Client: The target is a DUF2299 domain-containing protein from Methanomassiliicoccales.

Target sequence: MDEIVLKVAKRRMREIKTELPHPDIATHFSEGADGIGRIDLFFQGDLIGREFVETATSWKDKGRMDEYRRVLQQKLRLVVMAPRTDAMKVRMMMLELNNWWLFYYMVYGYDSQGRLVRVLRPIPPEKKQSYIT

Starting minibinder: SLEEEIREISKQIIIKESILRELIKDLEEDPGDPEIAERIAEIGEQILRLKDELSRVKKELEAQ

In silico complex, binder last:
Amino acid sequence: MDEIVLKVAKRRMREIKTELPHPDIATHFSEGADGIGRIDLFFQGDLIGREFVETATSWKDKGRMDEYRRVLQQKLRLVVMAPRTDAMKVRMMMLELNNWWLFYYMVYGYDSQGRLVRVLRPIPPEKKQSYIT
Amino acid sequence: SLEEEIREISKQIIIKESILRELIKDLEEDPGDPEIAERIAEIGEQILRLKDELSRVKKELEAQ
């Protein structure tokens, strides 16, 4: 696993504890295929969210969108972190996912120091096909 | 059971509070986007309704 991926994951896990201080929330970090970092969030033993730290190359694989789709189909909170220079490209690729999931996921860019920068959501679609449940 | 209902409502509140926190960060980075403000209001109302429902179910459980 790349040193930067681990650094980003450790920073993100600290941020999760600050953002979600509920005592029944637990996180579990693991290394996935191709060196992708994964953070699972549990509430009282139930999975409530999944976060990925993508490598410089892993986000390019077609299977990544399928994995993101599987997380969102379970109505879990999804976070995707990718290198800052690629993060907007990842965000644009995630438009392949159903638009109504826009409120179930976030994308961050990480820099060489592991600092996270938000990637803003694309302009909402004008049609009523929607962000709803 | 009422206990299962309480667990599910609590889980929904946790997820929606996480989403609300992210929307607040989005608004800080783009304060002129009126859709972000609208979504914050919608999610906030959903959370309040869930908290009210949680309180009612907890009272019902205690009354058994």
């Amino acid at each position: 696993m790349d040193e930067i991926v681990l650094k980003v994951a450790k920073r993100r896990m600290r941020e999760i504890k600050t953002e979600l201080p509920h005592p029944d929330i637990a996180t579990h970090f693991s290394e996935g295929a191709d060196g992708i970092g994964r953070i699972d969030l549990f509430f009282q033993g139930d999975l409530i969210g999944r976060e990925f730290v993508e490598t410089a190359t892993s986000w390019k694989d077609k299977g990544r969108m399928d994995e993101y789709r599987r997380v969102l189909q379970q109505k879990l909170r999804l976070v995707v972190m990718a290198p800052r220079t690629d993060a907007m490209k990842v965000r644009m690729m995630m438009l392949e996912l159903n638009n109504w999931w826009l409120f179930y996921y976030m994308v961050y860019g990480y820099d060489s120091q592991g600092r996270l920068v938000r990637v803003l959501r694309p302009i909402p679609p004008e049609k009523k096909q929607s962000y709803i449940t | 059971s009422l206990e299962e209902e309480i667990r599910e409502i609590s889980k929904q509140i946790i997820i929606k509070e996480s989403i609300l926190r992210e929307l607040i960060k989005d608004l800080e980075e783009d304060p002129g986007d009126p859709e972000i403000a609208e979504r914050i209001a919608e999610i906030g109302e959903q959370i309040l309704r869930l908290k009210d429902e949680l309180s009612r179910v907890k009272k019902e459980l205690e009354a058994q």

The structures and binding effects we discuss are all computed predictions, not experimental measurements.

Does changing the binder's aspartate 26 to glutamate hurt binding?

Consultant: No, predicted binding is essentially unchanged. The starting design has no reliable placement on the target, so there are no earlier contacts to compare. Glu26, in the binder's first helix, only grazes the target's Met106 and Leu120. The starting design stays.

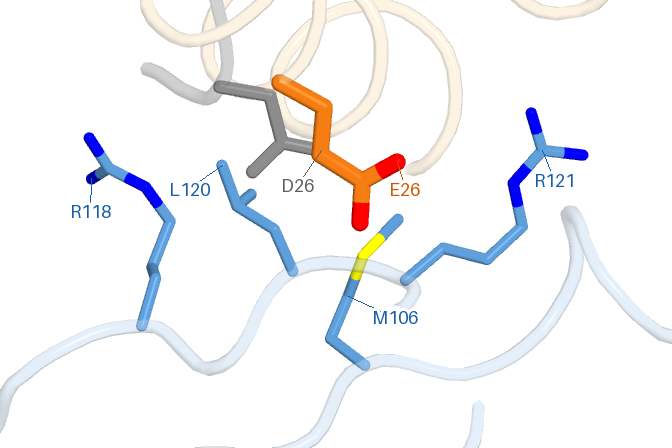
Aspartate 26 to glutamate, with the old side chain gray, the new one orange, and target residues Met106, Arg118, Leu120 and Arg121 blue. Only one of the repeated predictions is pictured each time, with dashes for its possible hydrogen bonds; the text goes by what most predictions agree on, which may be fewer bonds.

Client: Is arginine 21 to tyrosine, with glutamate 35 to isoleucine, likely to make the binder stickier?

Consultant: No, binding is expected to stay about the same. Tyr21 rests against the target's Glu19, and Ile35, in the second helix, against its Phe103. These contacts bring no clear benefit, and neither change is kept.

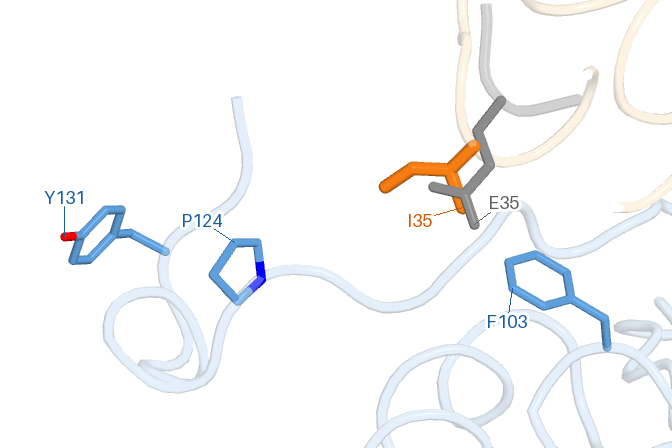
Glutamate 35 to isoleucine, with target residues Phe103, Pro124 and Tyr131.

Client: Does the variant with serine 18 to valine and glutamate 22 to tyrosine improve on the best design so far?

Consultant: No, it is a predicted step backward. With these two first-helix changes the binder still lacks a dependable placement, so contacts cannot explain the decline. Both are dropped.

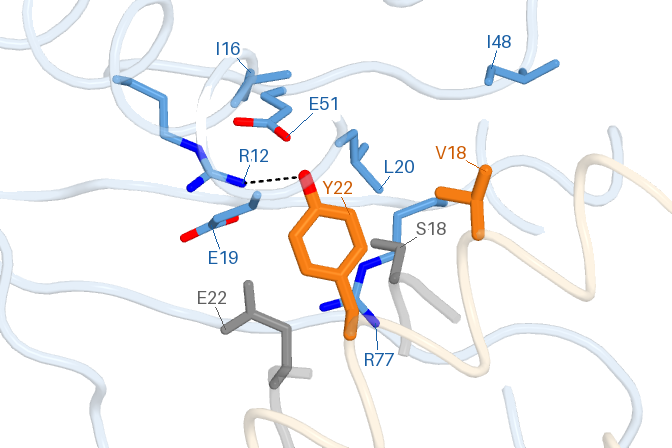
Serine 18 to valine and glutamate 22 to tyrosine, with target residues including Glu19, Leu20 and Arg77.

Client: Does isoleucine 19 to leucine hurt binding?

Consultant: No, modelled binding hardly moves. This reshapes a hydrophobic side chain in the first helix, but where the binder sits remains uncertain. Ile19 stays.

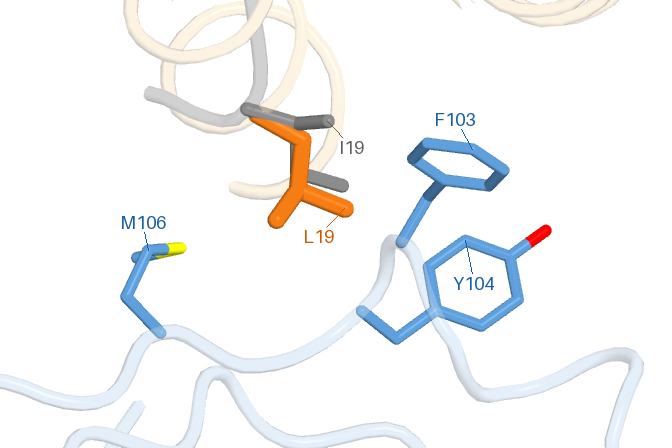
Isoleucine 19 to leucine, with target residues Phe103, Tyr104 and Met106.

Client: Are arginine 7 to methionine and leucine 23 to tyrosine likely to make it stickier?

Consultant: No, predicted binding is much the same. From the first helix, Met7 lies against the target's Phe43 and Gln44, while Tyr23 meets its Phe103. Both side chains can suit aromatic surfaces, but the pair offers no clear advantage and is set aside.

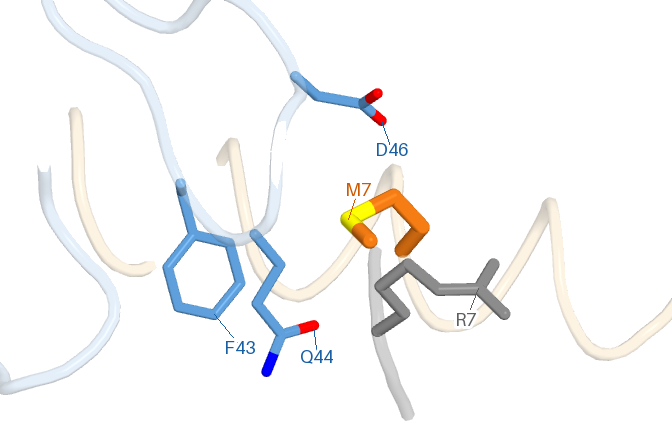
Arginine 7 to methionine, with target residues Phe43, Gln44 and Asp46.

Client: Is arginine 21 to methionine, together with arginine 39 to methionine, an improvement?

Consultant: No, the prediction is roughly equal. Met21 only brushes the target's Glu19, while Met39, in the second helix, sits against its Arg121 and Pro124. Neither is carried forward.

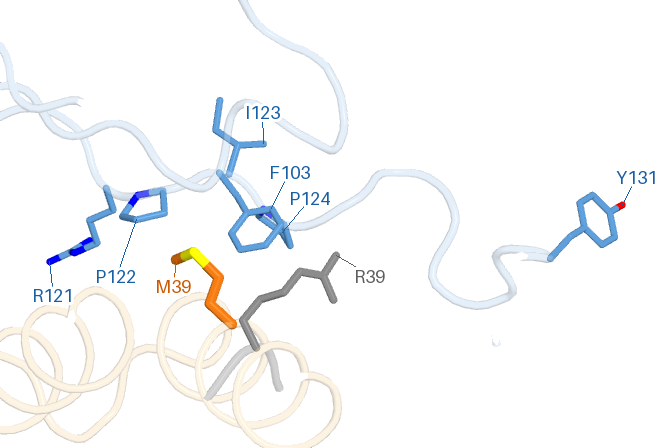
Arginine 39 to methionine, with target residues including Arg121, Pro122, Ile123 and Pro124.

Client: Does lysine 25 to arginine hurt binding?

Consultant: No, computed binding is essentially unchanged. Arg25, in the first helix, forms a salt bridge with the target's Glu19 and a hydrogen bond to its Tyr108. It also approaches the target's Arg12 and Arg118, so repulsion may offset those gains. Lys25 stays.

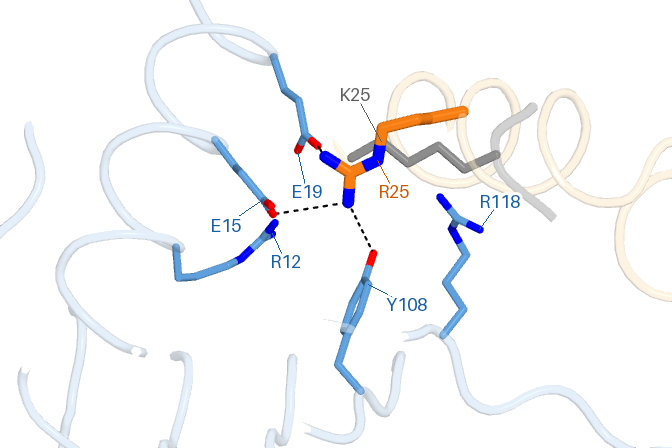
Lysine 25 to arginine, with target residues including Arg12, Glu19, Tyr108 and Arg118.

Client: Is glutamate 35 to serine likely to make the binder stickier?

Consultant: No, little difference is predicted. A small, neutral side chain at this second-helix position leaves the binder's placement unresolved. The starting design remains the best design so far.

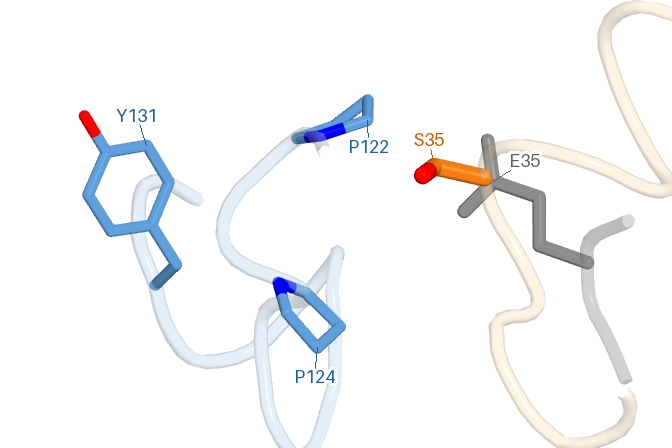
Glutamate 35 to serine, with target residues Pro122, Pro124 and Tyr131.

Client: Is the variant with glutamate 22 to isoleucine and isoleucine 43 to valine an improvement?

Consultant: Yes, it is a predicted improvement. Ile22, in the first helix, nestles against the target's Glu19 and Met106, while Val43, in the second, makes no consistent contact. Removing a negative charge near the target's glutamate and offering its methionine a hydrophobic partner plausibly helps, though neither change is tested alone. Both are carried forward.

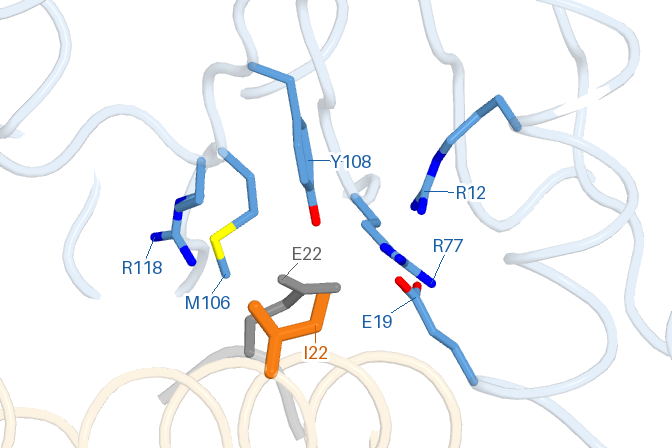
Glutamate 22 to isoleucine, with target residues including Glu19, Arg77 and Met106.

Client: Does leucine 20 to phenylalanine hurt that design's binding?

Consultant: Yes, it hurts predicted binding. Leu20 has no lasting contact with the target, yet with Phe20 the binder can no longer be placed reliably. Contacts do not explain this; the larger ring might disturb how the binder's helices fit together. Leu20 stays.

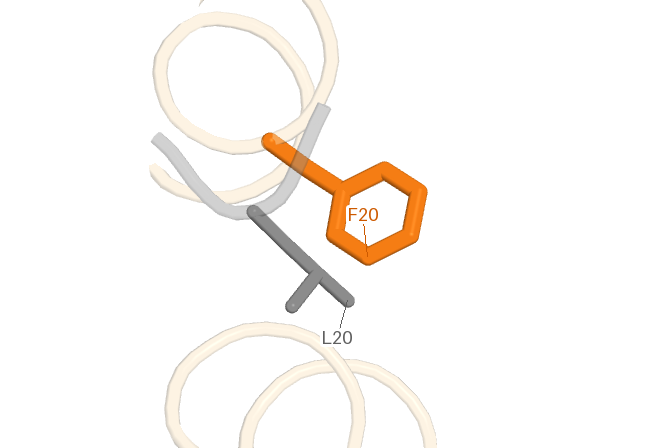
Leucine 20 to phenylalanine, with no target residue near enough to be drawn.

Client: Is lysine 16 to histidine likely to make the binder stickier?

Consultant: Yes, it is predicted to be far stickier. Lys16, in the first helix, hydrogen-bonds to the backbone of the target's Leu102, whereas His16 lies against its Phe103. A compact ring may suit that aromatic surface better than a long, charged chain.

The binder also shifts. Its Lys11 meets the target's Asp46, its Arg21 meets the target's Pro21, and its Arg39 leaves the like-charged target Arg91 and hydrogen-bonds to the target backbone at Pro122. Packing between binder Asp26 and target Arg118 is lost. His16 joins the best design so far.

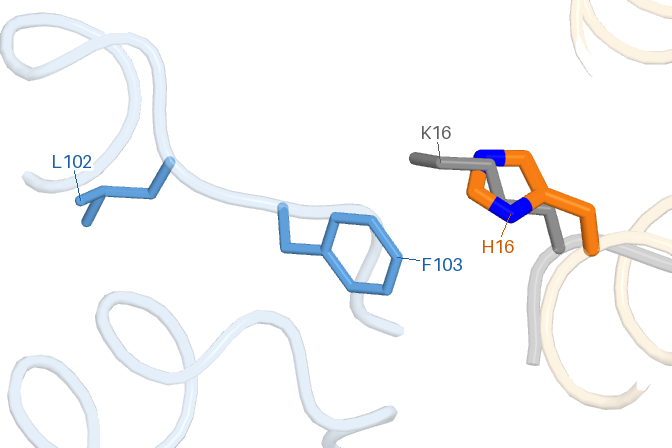
Lysine 16 to histidine, with target residues Leu102 and Phe103.

Client: Does serine 18 to phenylalanine, with aspartate 26 to tryptophan, improve on that?

Consultant: No, the prediction is a large step backward. Phe18 keeps contact with the target's Leu20 and reaches its Ile25 and Ile48, but gives up serine's hydrogen bond to its Arg77. Trp26 leans on the target's Met106 and Arg118, replacing a salt bridge to that arginine, and the binder shifts. Extra packing seems a poor trade for these polar interactions, though the blame cannot be divided. Both changes are dropped.

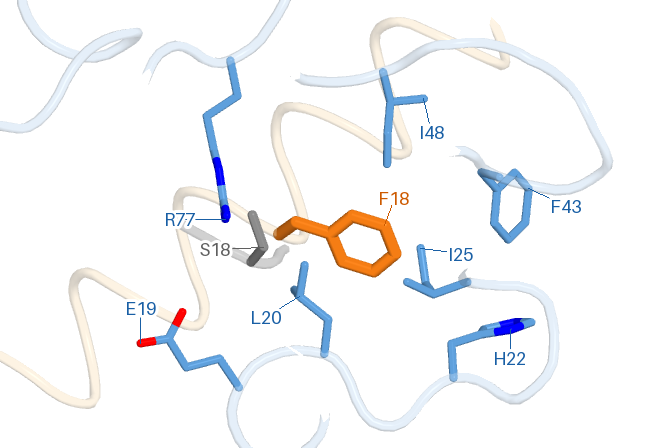
Serine 18 to phenylalanine, with target residues including Leu20, Ile25, Ile48 and Arg77.

Client: Do aspartate 26 to phenylalanine and alanine 37 to tyrosine hurt binding?

Consultant: Yes, predicted binding suffers badly. Phe26 also trades the salt bridge for packing against the target's Met106 and Arg118, and a new bridge from the binder's Glu29 to that arginine does not rescue it. Position 37, in the second helix, has no stable target contact either way. Two poor variants now suggest that position 26 needs its negative charge, although each includes another change. Neither change is kept.

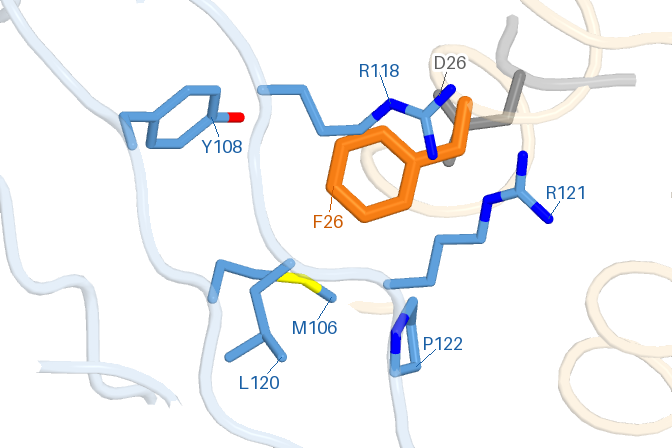
Aspartate 26 to phenylalanine, with target residues including Met106, Arg118 and Arg121.

Client: Are isoleucine 14 to alanine and isoleucine 22 to glutamate likely to make it stickier?

Consultant: No, it is expected to be far less sticky. Ile14 covers the target's Phe43, and Ile22 its Glu19 and Met106; without them, the binder has no convincing placement. Lost hydrophobic packing and a negative charge returning near the target's Glu19 could both contribute. Both isoleucines stay.

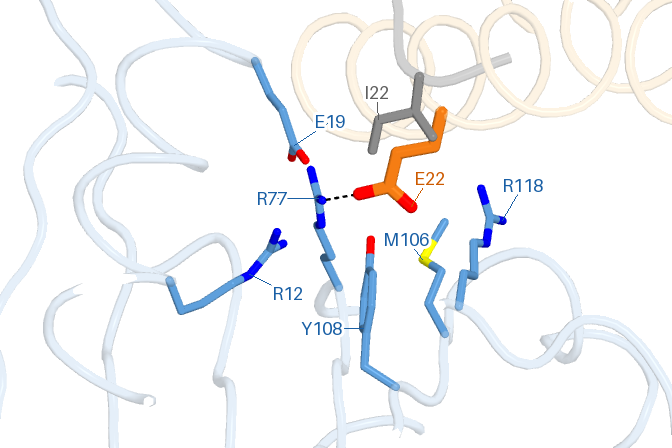
Isoleucine 22 to glutamate, with target residues including Glu19, Arg77 and Met106.

Client: Is arginine 21 to glutamate an improvement on the best design so far?

Consultant: No, it is predicted to be much worse. Arg21 hydrogen-bonds to the backbone of the target's Glu19 and lies along that residue and Pro21. Glu21 holds none of these contacts, and the binder shifts. Glutamate cannot donate that hydrogen bond and may be repelled by the target's Glu19. The change is dropped.

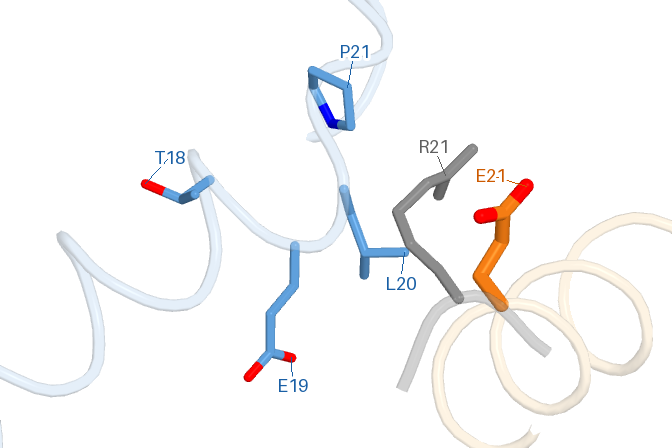
Arginine 21 to glutamate, with target residues Thr18, Glu19, Leu20 and Pro21.

Client: Does arginine 21 to alanine hurt binding?

Consultant: Yes, modelled binding falls sharply. Ala21 scarcely reaches the target's Glu19. Since alanine is neutral, repulsion cannot be the whole story, and arginine's reach and hydrogen bond probably matter. The earlier tyrosine and methionine variants show no such cost, perhaps because the starting design has no settled interface to lose. Arg21 stays.

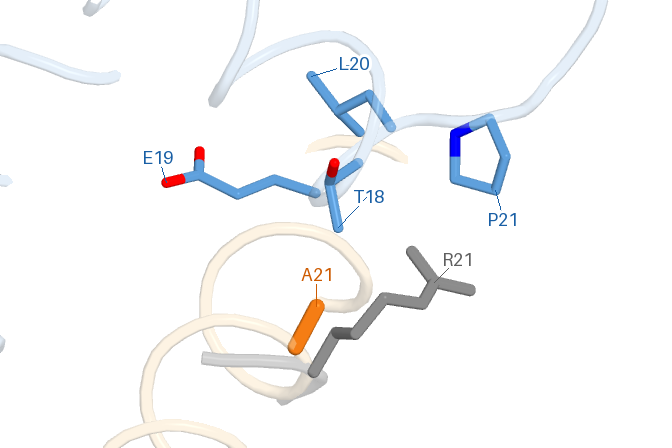
Arginine 21 to alanine, with target residues Thr18, Glu19, Leu20 and Pro21.

Client: Are glutamate 38 to arginine and arginine 39 to tyrosine likely to make the binder stickier?

Consultant: Yes, it is predicted to be stickier. Arg39 touches the target's Ile123 and hydrogen-bonds to its backbone at Pro122. Tyr39 gives up that bond but spreads across the target's Arg121, Ile123 and Pro124, a loop that may suit a broad ring. The binder's Glu35 also gains a salt bridge to target Arg121, and its Glu42 meets target Pro124. Position 38 has no persistent contact before or after, but may still contribute. Both changes are kept.

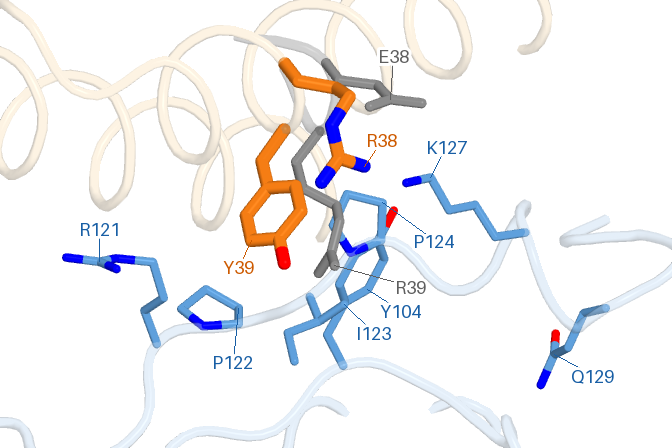
Glutamate 38 to arginine and arginine 39 to tyrosine, with target residues including Arg121, Pro122, Ile123 and Pro124.

Client: Is histidine 16 to leucine an improvement on that design?

Consultant: No, it is a predicted step backward. His16 now touches the target's Phe103 and Tyr104 and hydrogen-bonds to the tyrosine. Leu16 keeps only the phenylalanine contact. Nearby contacts rearrange, with the binder's Gln12 gaining a hydrogen bond to target Tyr104, but this apparently cannot replace a ring that both packs and bonds. His16 stays.

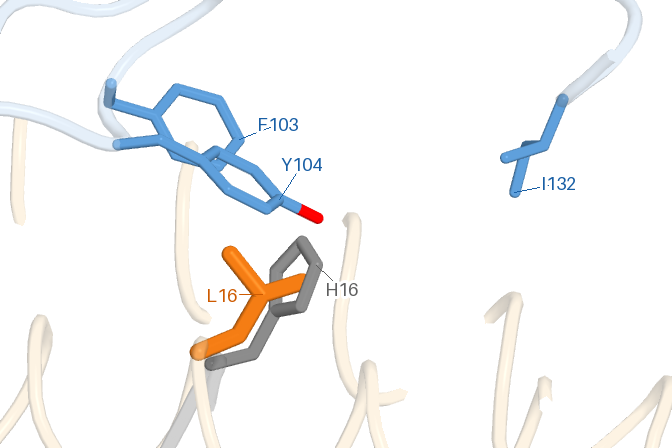
Histidine 16 to leucine, with target residues Phe103, Tyr104 and Ile132.

Client: Which design is best overall?

Consultant: The one combining lysine 16 to histidine, glutamate 22 to isoleucine, glutamate 38 to arginine, arginine 39 to tyrosine and isoleucine 43 to valine. It is predicted to bind far better than the start, with a confidently modelled interface.

Its sequence: SLEEEIREISKQIIIHESILRILIKDLEEDPGDPEIARYIAEVGEQILRLKDELSRVKKELEAQ

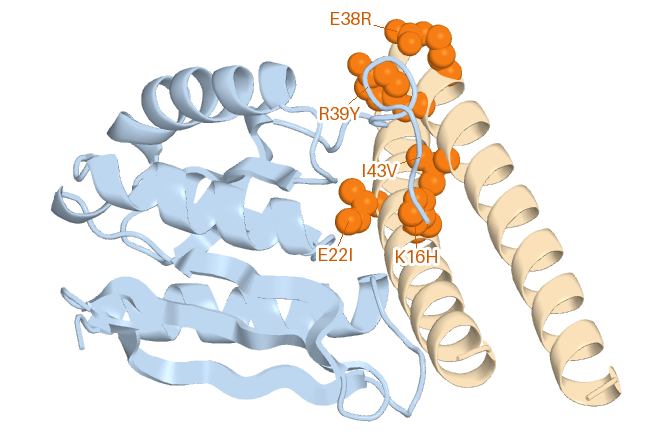
The whole final complex, with the target pale blue, the binder pale orange and the side chains that differ from the start as orange spheres.

Client: What does this target want from a binder?

Consultant: The predictions favor a first helix that mixes packing with well-placed polar groups. Single changes give the clearest evidence: histidine at 16 against the target's Phe103 and Tyr104, and arginine at 21 reaching its Glu19 backbone. Paired changes suggest isoleucine at 14 for the target's Phe43, isoleucine at 22 for its Met106, a small hydrogen-bonding serine at 18 for its Arg77, and aspartate at 26 for its Arg118 and Arg121.

On the second helix, they favor tyrosine at 39 along the target loop from Arg121 to Pro124, seen only alongside the binder's Arg38, with its Glu35 supplying a salt bridge.

They argue against leucine or lysine at 16, alanine or glutamate at 21, and stripping the hydrophobic side chains from 14 and 22 together. Bulky aromatics also look unfavorable in place of the polar residues at 18 and 26, as does phenylalanine at 20, even though that position has no regular contact with the target.